# Reading a nanobody interface, edit by edit

The target is a DUF3791 domain-containing protein from Prevotellaceae: MDAKLKDMAEYIVIAIHEFAKRHQLEEEQAYRYLNHYKAIDFLENQYDVAHTQSFDDIIEGLTALCQRHGGALV

The binder is a nanobody that starts as: QVQLQESGGGLVQAGGSLRLSCTTSGFKDGFAVLSWFRQAPGEEREFVGEILAYESDTRYADSVKGRFTISRDNAKNTFYLQMNSLKTEDTAVYYCARGNVKNKDISRPENYDPWGQGTQVTVSS

Predicted complex (target, then binder):
Amino acid sequence: MDAKLKDMAEYIVIAIHEFAKRHQLEEEQAYRYLNHYKAIDFLENQYDVAHTQSFDDIIEGLTALCQRHGGALV
Amino acid sequence: QVQLQESGGGLVQAGGSLRLSCTTSGFKDGFAVLSWFRQAPGEEREFVGEILAYESDTRYADSVKGRFTISRDNAKNTFYLQMNSLKTEDTAVYYCARGNVKNKDISRPENYDPWGQGTQVTVSS
């Protein structure tokens, strides 16, 4: 339980970093954007499925998810 | 492998309601989308609406907004299309299909796999 929570937190931090890199953002900007468009909620709620996918797939999916919620990044 | 099956189609009078079901074997992609399409005779399949497989976020075609609602029963791996205020132009074979949030063009049937077998909805005046 504590180990899974730690693994999930580490996964989310890495996802924010990779998203920032993909979209040429500062990490805090990437976090605020992802959080605003409910992508952090997605990562927390769907961790069991999401962490089995490549980060390229996850970042592409998060970009699309944010767009569906109104985000401008492509 | 994902399998989809629709049920609940039938004959209903204009102004009436009908609920369709789509039973799924489950999805293994967190970004999966369950979409409803319909096809009238001699026409192409038309997007009706969608729901994220693991969230409650929905989107609808303009022609059905306010009349149709998509929902999910988490316990049964089943999705529903509630159709209210039905019109004769809603007559079609209705399909459910798996899509993905990464799909740029939600109206293109080619971006969906698999498809259910379809269920007939007939709205009489």

The site is mostly helical. The target's F42, I58, G61, L62 and L65 form a largely nonpolar patch, with Q46, V49, A50 and Q53 to one side and R68 and H69 to another. The nanobody meets it with three loops, CDR1, CDR2 and CDR3.

Every structure and outcome here is computed, and none comes from a measurement. Each step edits the parent sequence, meaning the best design so far. Numbering is sequential along each chain and follows no antibody scheme.

## CDR1 and CDR3 around the patch

The first step combines G30F in CDR1 with N103D in CDR3. G30 grazes the target's F42, V49 and Q53, while N103 has no stable contact. The calculation disfavors the pair. It yields no reliable pose, so the cause stays open.

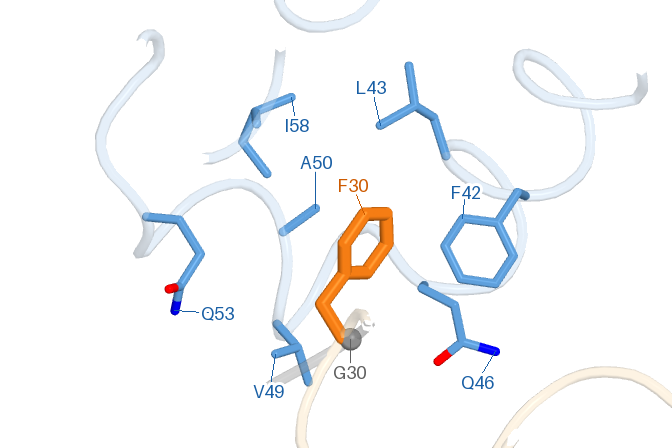
G30F beside target F42, Q46, V49 and Q53, with the old side chain gray, the new one orange and target residues blue. Only one of the repeated predictions is pictured each time, with dashes for its possible hydrogen bonds; the text goes by what most predictions agree on, which may be fewer bonds.

Next come D57E, V101Y and I106V. The binder's D57 brushes target H69, V101 rests on target R68, and I106 makes no lasting contact. This set is disfavored and cannot be placed with confidence. Tyrosine may be too bulky at 101, though any of the edits could contribute.

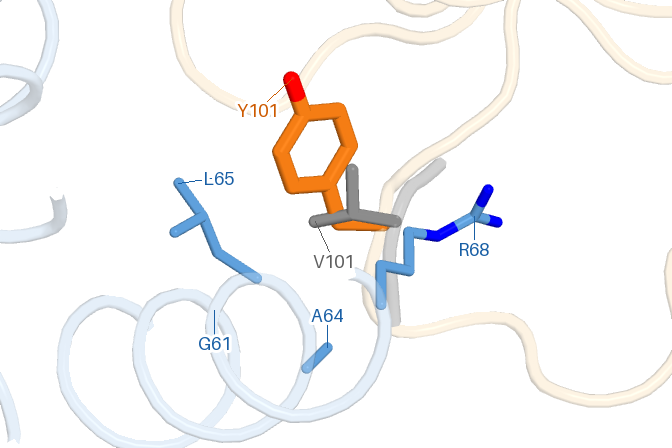
V101Y beside target G61, A64, L65 and R68.

D29S, N100Q and N103F replace an aspartate that hydrogen bonds to target Q53 and two asparagines without steady partners. The variant is strongly disfavored, and its pose is uncertain. Losing that bond is one possible cost, but the edits cannot be separated.

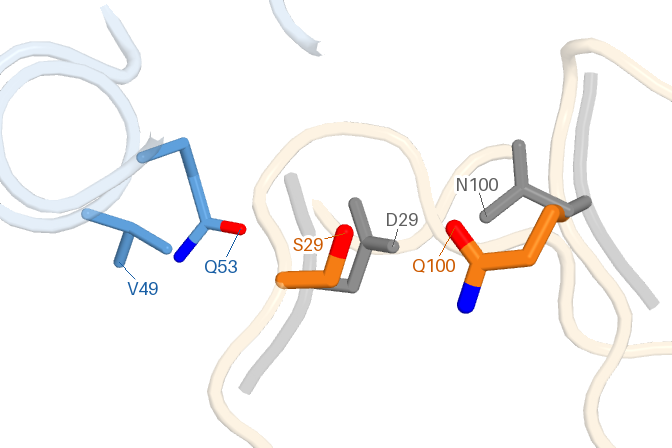
D29S and N100Q with target V49 and Q53.

## The central aromatic and CDR2

F31W, L52E and Y54F arrive together. F31 lies on the target's F42, I58, G61 and L62, while L52 leans on target R68 and Y54 on target Q46. The calculation favors the trio, which becomes the parent sequence.

W31 keeps the nonpolar contacts and adds a hydrogen bond to target Q53. E52 forms a salt bridge with R68 and a hydrogen bond with H69, and F54 stays on Q46. The binder's D57 and V101 also settle against H69 and L65, respectively. An acid plausibly suits this basic corner better than leucine, but no edit can take the credit alone.

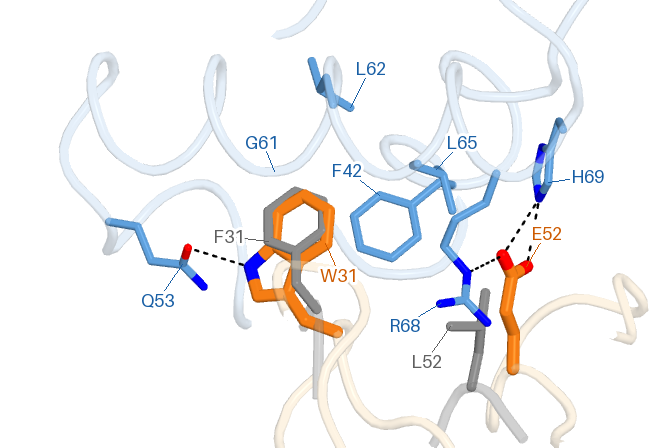
F31W and L52E with target F42, Q53, L62, R68 and H69.

F54P and E55S change neighbors in CDR2, where F54 rests on target Q46 and E55 skims target D41, F42 and N45. The pair is heavily disfavored, with no dependable pose. Proline removes the aromatic ring and restricts the backbone, which may distort the loop.

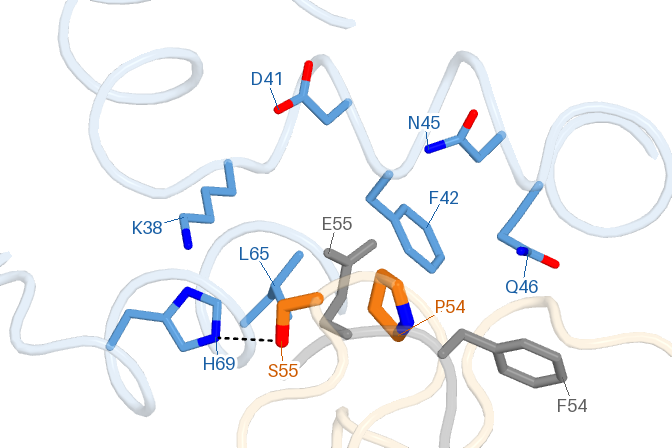
F54P and E55S near target D41, F42, N45 and Q46.

V101Y now appears alone, replacing a valine nestled against target A64, L65 and R68. The calculation strongly disfavors it. No trustworthy pose emerges, but this time the edit is isolated: a space that accommodates valine probably cannot take a large ring.

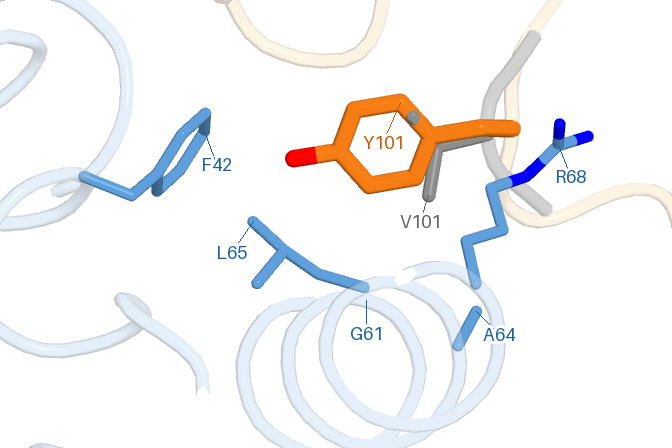
V101Y with target F42, G61, A64, L65 and R68.

E50Q, E52D and R59K all surround target R68. Both glutamates form salt bridges to it, E52 also bonds to H69, and the binder's R59 presses a like charge against R68. The combination is strongly disfavored and leaves the pose unresolved. Neutralizing one acid while shortening the other likely weakens the charge pairing.

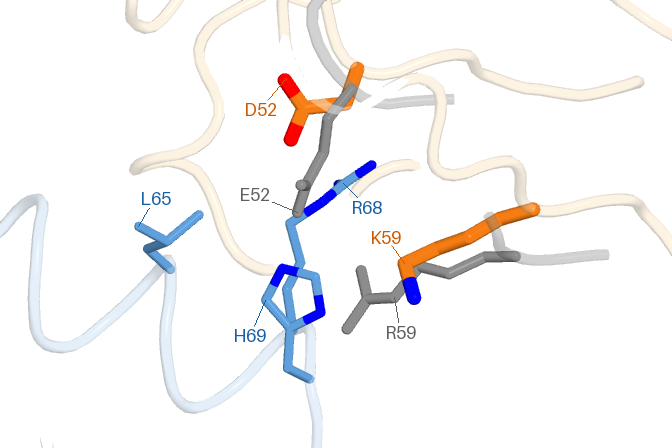
E52D and R59K beside target L65, R68 and H69.

F54Q swaps the ring on target Q46 for an amide. The calculation is indifferent, so the parent sequence stays. Q54 both touches and hydrogen bonds to Q46, suggesting that a ring is optional here. Elsewhere, gains such as a salt bridge from binder D57 to target K38 accompany the loss of E52's bridge to R68.

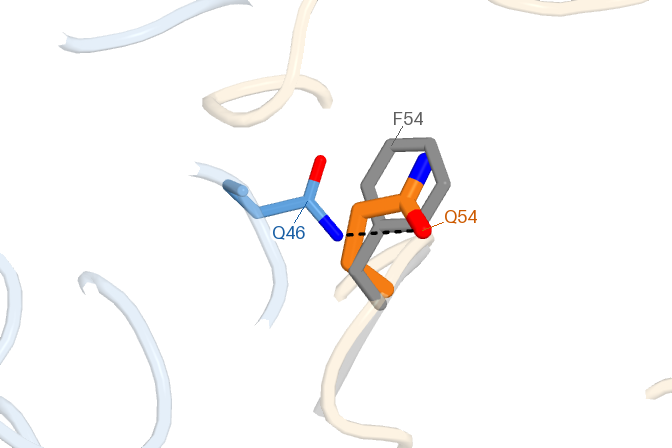
F54Q beside target Q46.

W31Y and E50W alter the tryptophan on the nonpolar patch and a glutamate paired with target R68. Together they are strongly disfavored, and no pose is convincing. Tryptophan at 50 cannot form the salt bridge and adds bulk, although tyrosine's hydroxyl could also sit poorly on the patch.

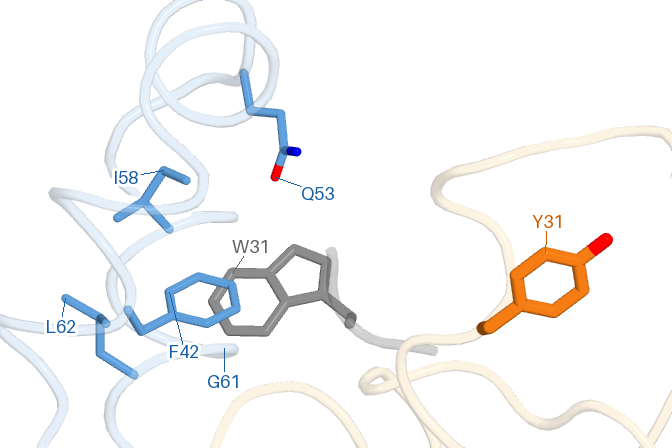
W31Y, laid onto the parent sequence's pose, with target F42, Q53, I58, G61 and L62.

## Along CDR1

K28M replaces a lysine that only grazes target V49. It is neither favored nor disfavored, and K28 stays. The methionine finds no steady partner, which fits a peripheral position, while polar contacts elsewhere shift as they do with F54Q.

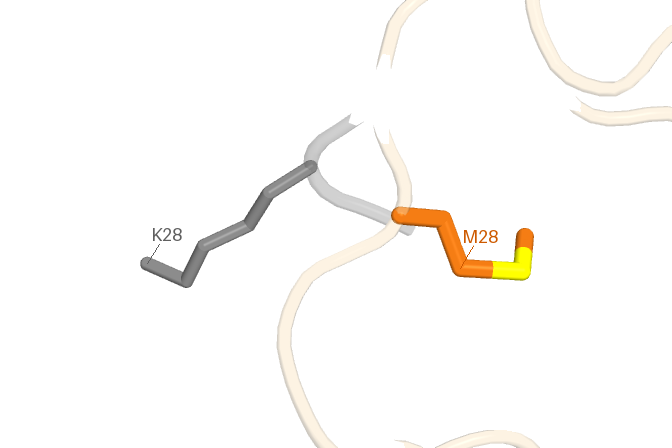
K28M, with no target residue close enough to draw.

W31F comes with I106P and P109L. W31 covers the patch and bonds to target Q53, whereas the two CDR3 residues have no stable contacts. The result is about even, and the edits are not kept. F31 covers the same patch plus target L65, so aromatic packing may matter more than tryptophan's hydrogen bond.

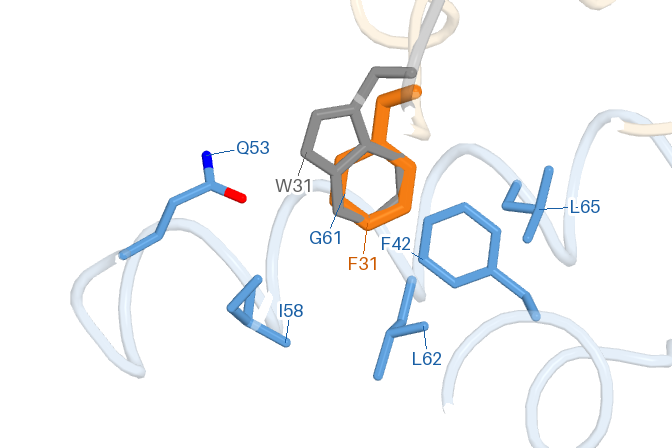
W31F with target F42, Q53, I58, G61, L62 and L65.

G30L adds a side chain where glycine lightly touches target F42 and Q46. The edit is favored and joins the parent sequence. L30 fits against F42, Q46, V49 and A50, while W31 gives up its bond to Q53. Burying more nonpolar surface probably outweighs that loss. The earlier G30F variant may have suffered from the ring's shape or from its companion, N103D.

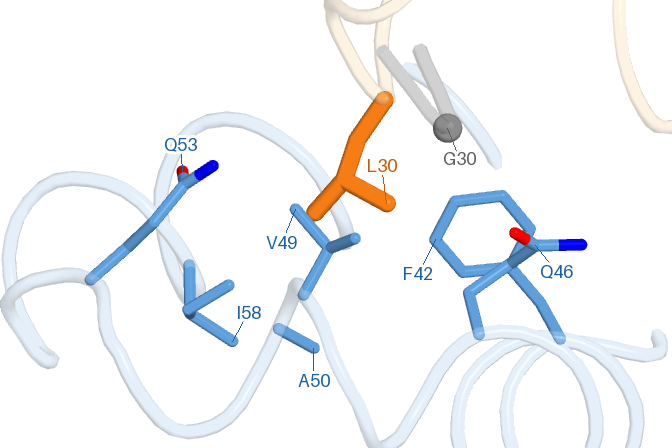
G30L among target F42, Q46, V49 and A50.

## Around the target's R68 and H69

D57T changes an aspartate lying against target H69. The calculation has no clear preference, and D57 remains. Threonine keeps the contact and adds a hydrogen bond to H69, a reminder that an extra bond need not improve predicted binding.

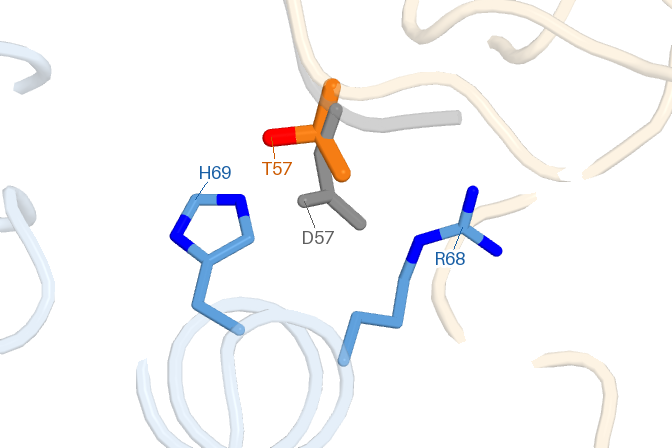
D57T beside target R68 and H69.

R59Y and V101Q edit two neighbors of target R68: an arginine whose charge sits close to it and a valine that touches it. This pair is strongly disfavored by the calculation. Both new residues contact R68 and form hydrogen bonds involving backbone atoms, while E52 loses its packing on H69. These contacts do not readily explain so large a drop. One possibility is the cost of putting a polar group in valine's place.

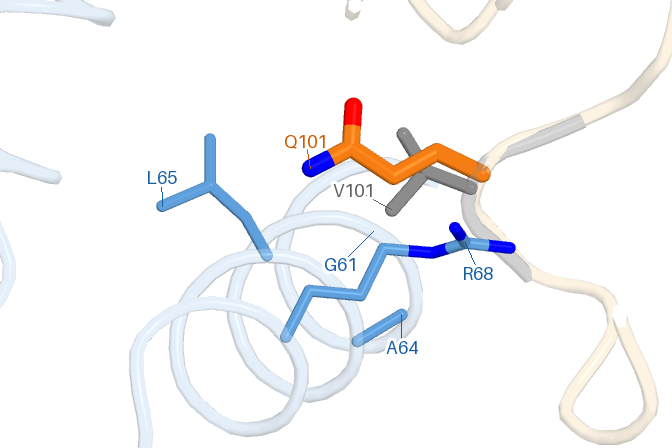
V101Q with target G61, A64, L65 and R68.

R59N and I106V replace that same arginine and an isoleucine with no steady contact. The outcome is essentially level, so the parent sequence stands. N59 has no lasting partner, and V106 just reaches target R68. Removing the like charge appears to offer little here.

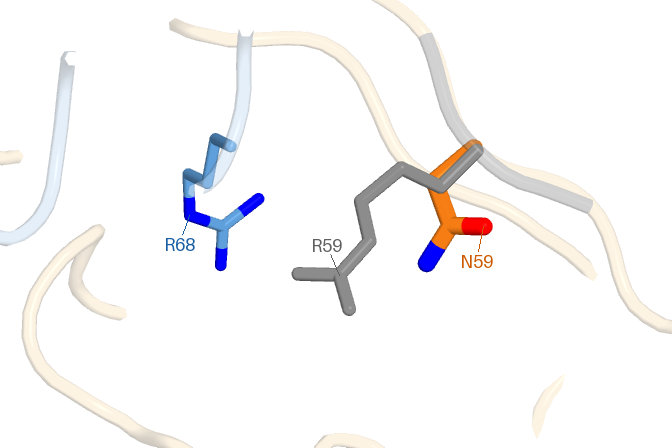
R59N near target R68.

E52N, R59Q and V101D follow. E52 touches and bonds to target H69, R59 sits near R68, and V101 rests against R68. The calculation disfavors the set. D101 gains a salt bridge to R68, but E50 loses its own, and N52 lets go of H69. CDR1 also shifts, gaining hydrogen bonds while L30 leaves target V49. The new acid may compete with E50 for the same arginine.

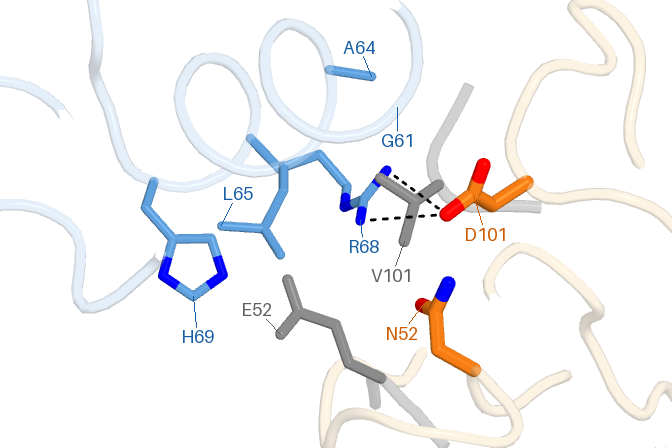
V101D and E52N with target A64, L65, R68 and H69.

D57Y and R59Y put tyrosines in place of the aspartate on target H69 and the arginine near target R68. The pair is favored and carried forward. Y57 lies against both R68 and H69 and hydrogen bonds to the R68 backbone, while Y59 has no steady contact. The binder's E55 gains a bond to target N45, and the N103 backbone gains one to R68.

The contacts point to Y57's broader coverage, though its effect is not isolated. R59Y's presence here also makes V101Q the likelier problem in their earlier pairing.

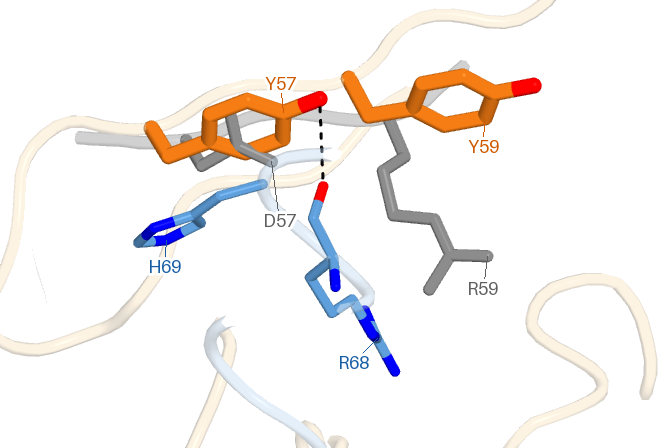
D57Y and R59Y beside target R68 and H69.

## The whole interface

The best design carries G30L, F31W, L52E, Y54F, D57Y and R59Y. It has a confidently predicted interface and is strongly favored over the start: QVQLQESGGGLVQAGGSLRLSCTTSGFKDLWAVLSWFRQAPGEEREFVGEIEAFESYTYYADSVKGRFTISRDNAKNTFYLQMNSLKTEDTAVYYCARGNVKNKDISRPENYDPWGQGTQVTVSS

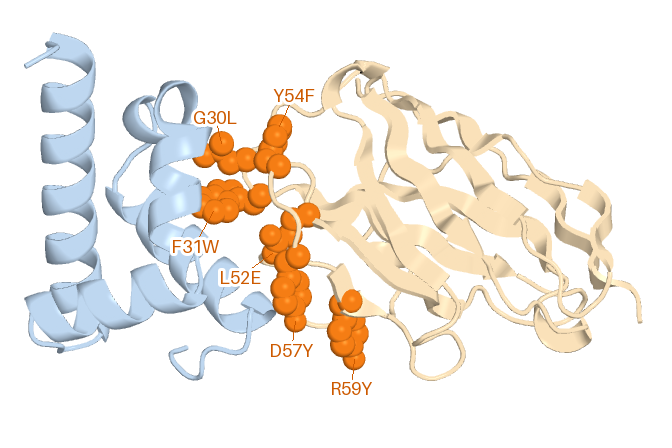
The final complex, with the target pale blue, the binder pale orange and side chains that differ from the start as orange spheres.

On the target's nonpolar patch, the predictions favor leucine at binder position 30 and an aromatic at 31, where tryptophan and phenylalanine both appear workable. Around target R68 and H69, they favor designs with glutamates at 50 and 52 and tyrosines at 57 and 59, with Y57 making the direct contact. Position 54 accepts phenylalanine or glutamine against target Q46. In CDR3, a compact valine at 101 suits target A64 and L65, while the untested K102 pairs with target E60.

The clearest thing to avoid is tyrosine at 101. Variants with a polar residue there, with E50 or E52 replaced, or with proline at 54 are also disfavored, though always alongside other edits. Overall, the predictions favor well-fitted nonpolar coverage and an intact E50 pairing with target R68 over simply adding hydrogen bonds.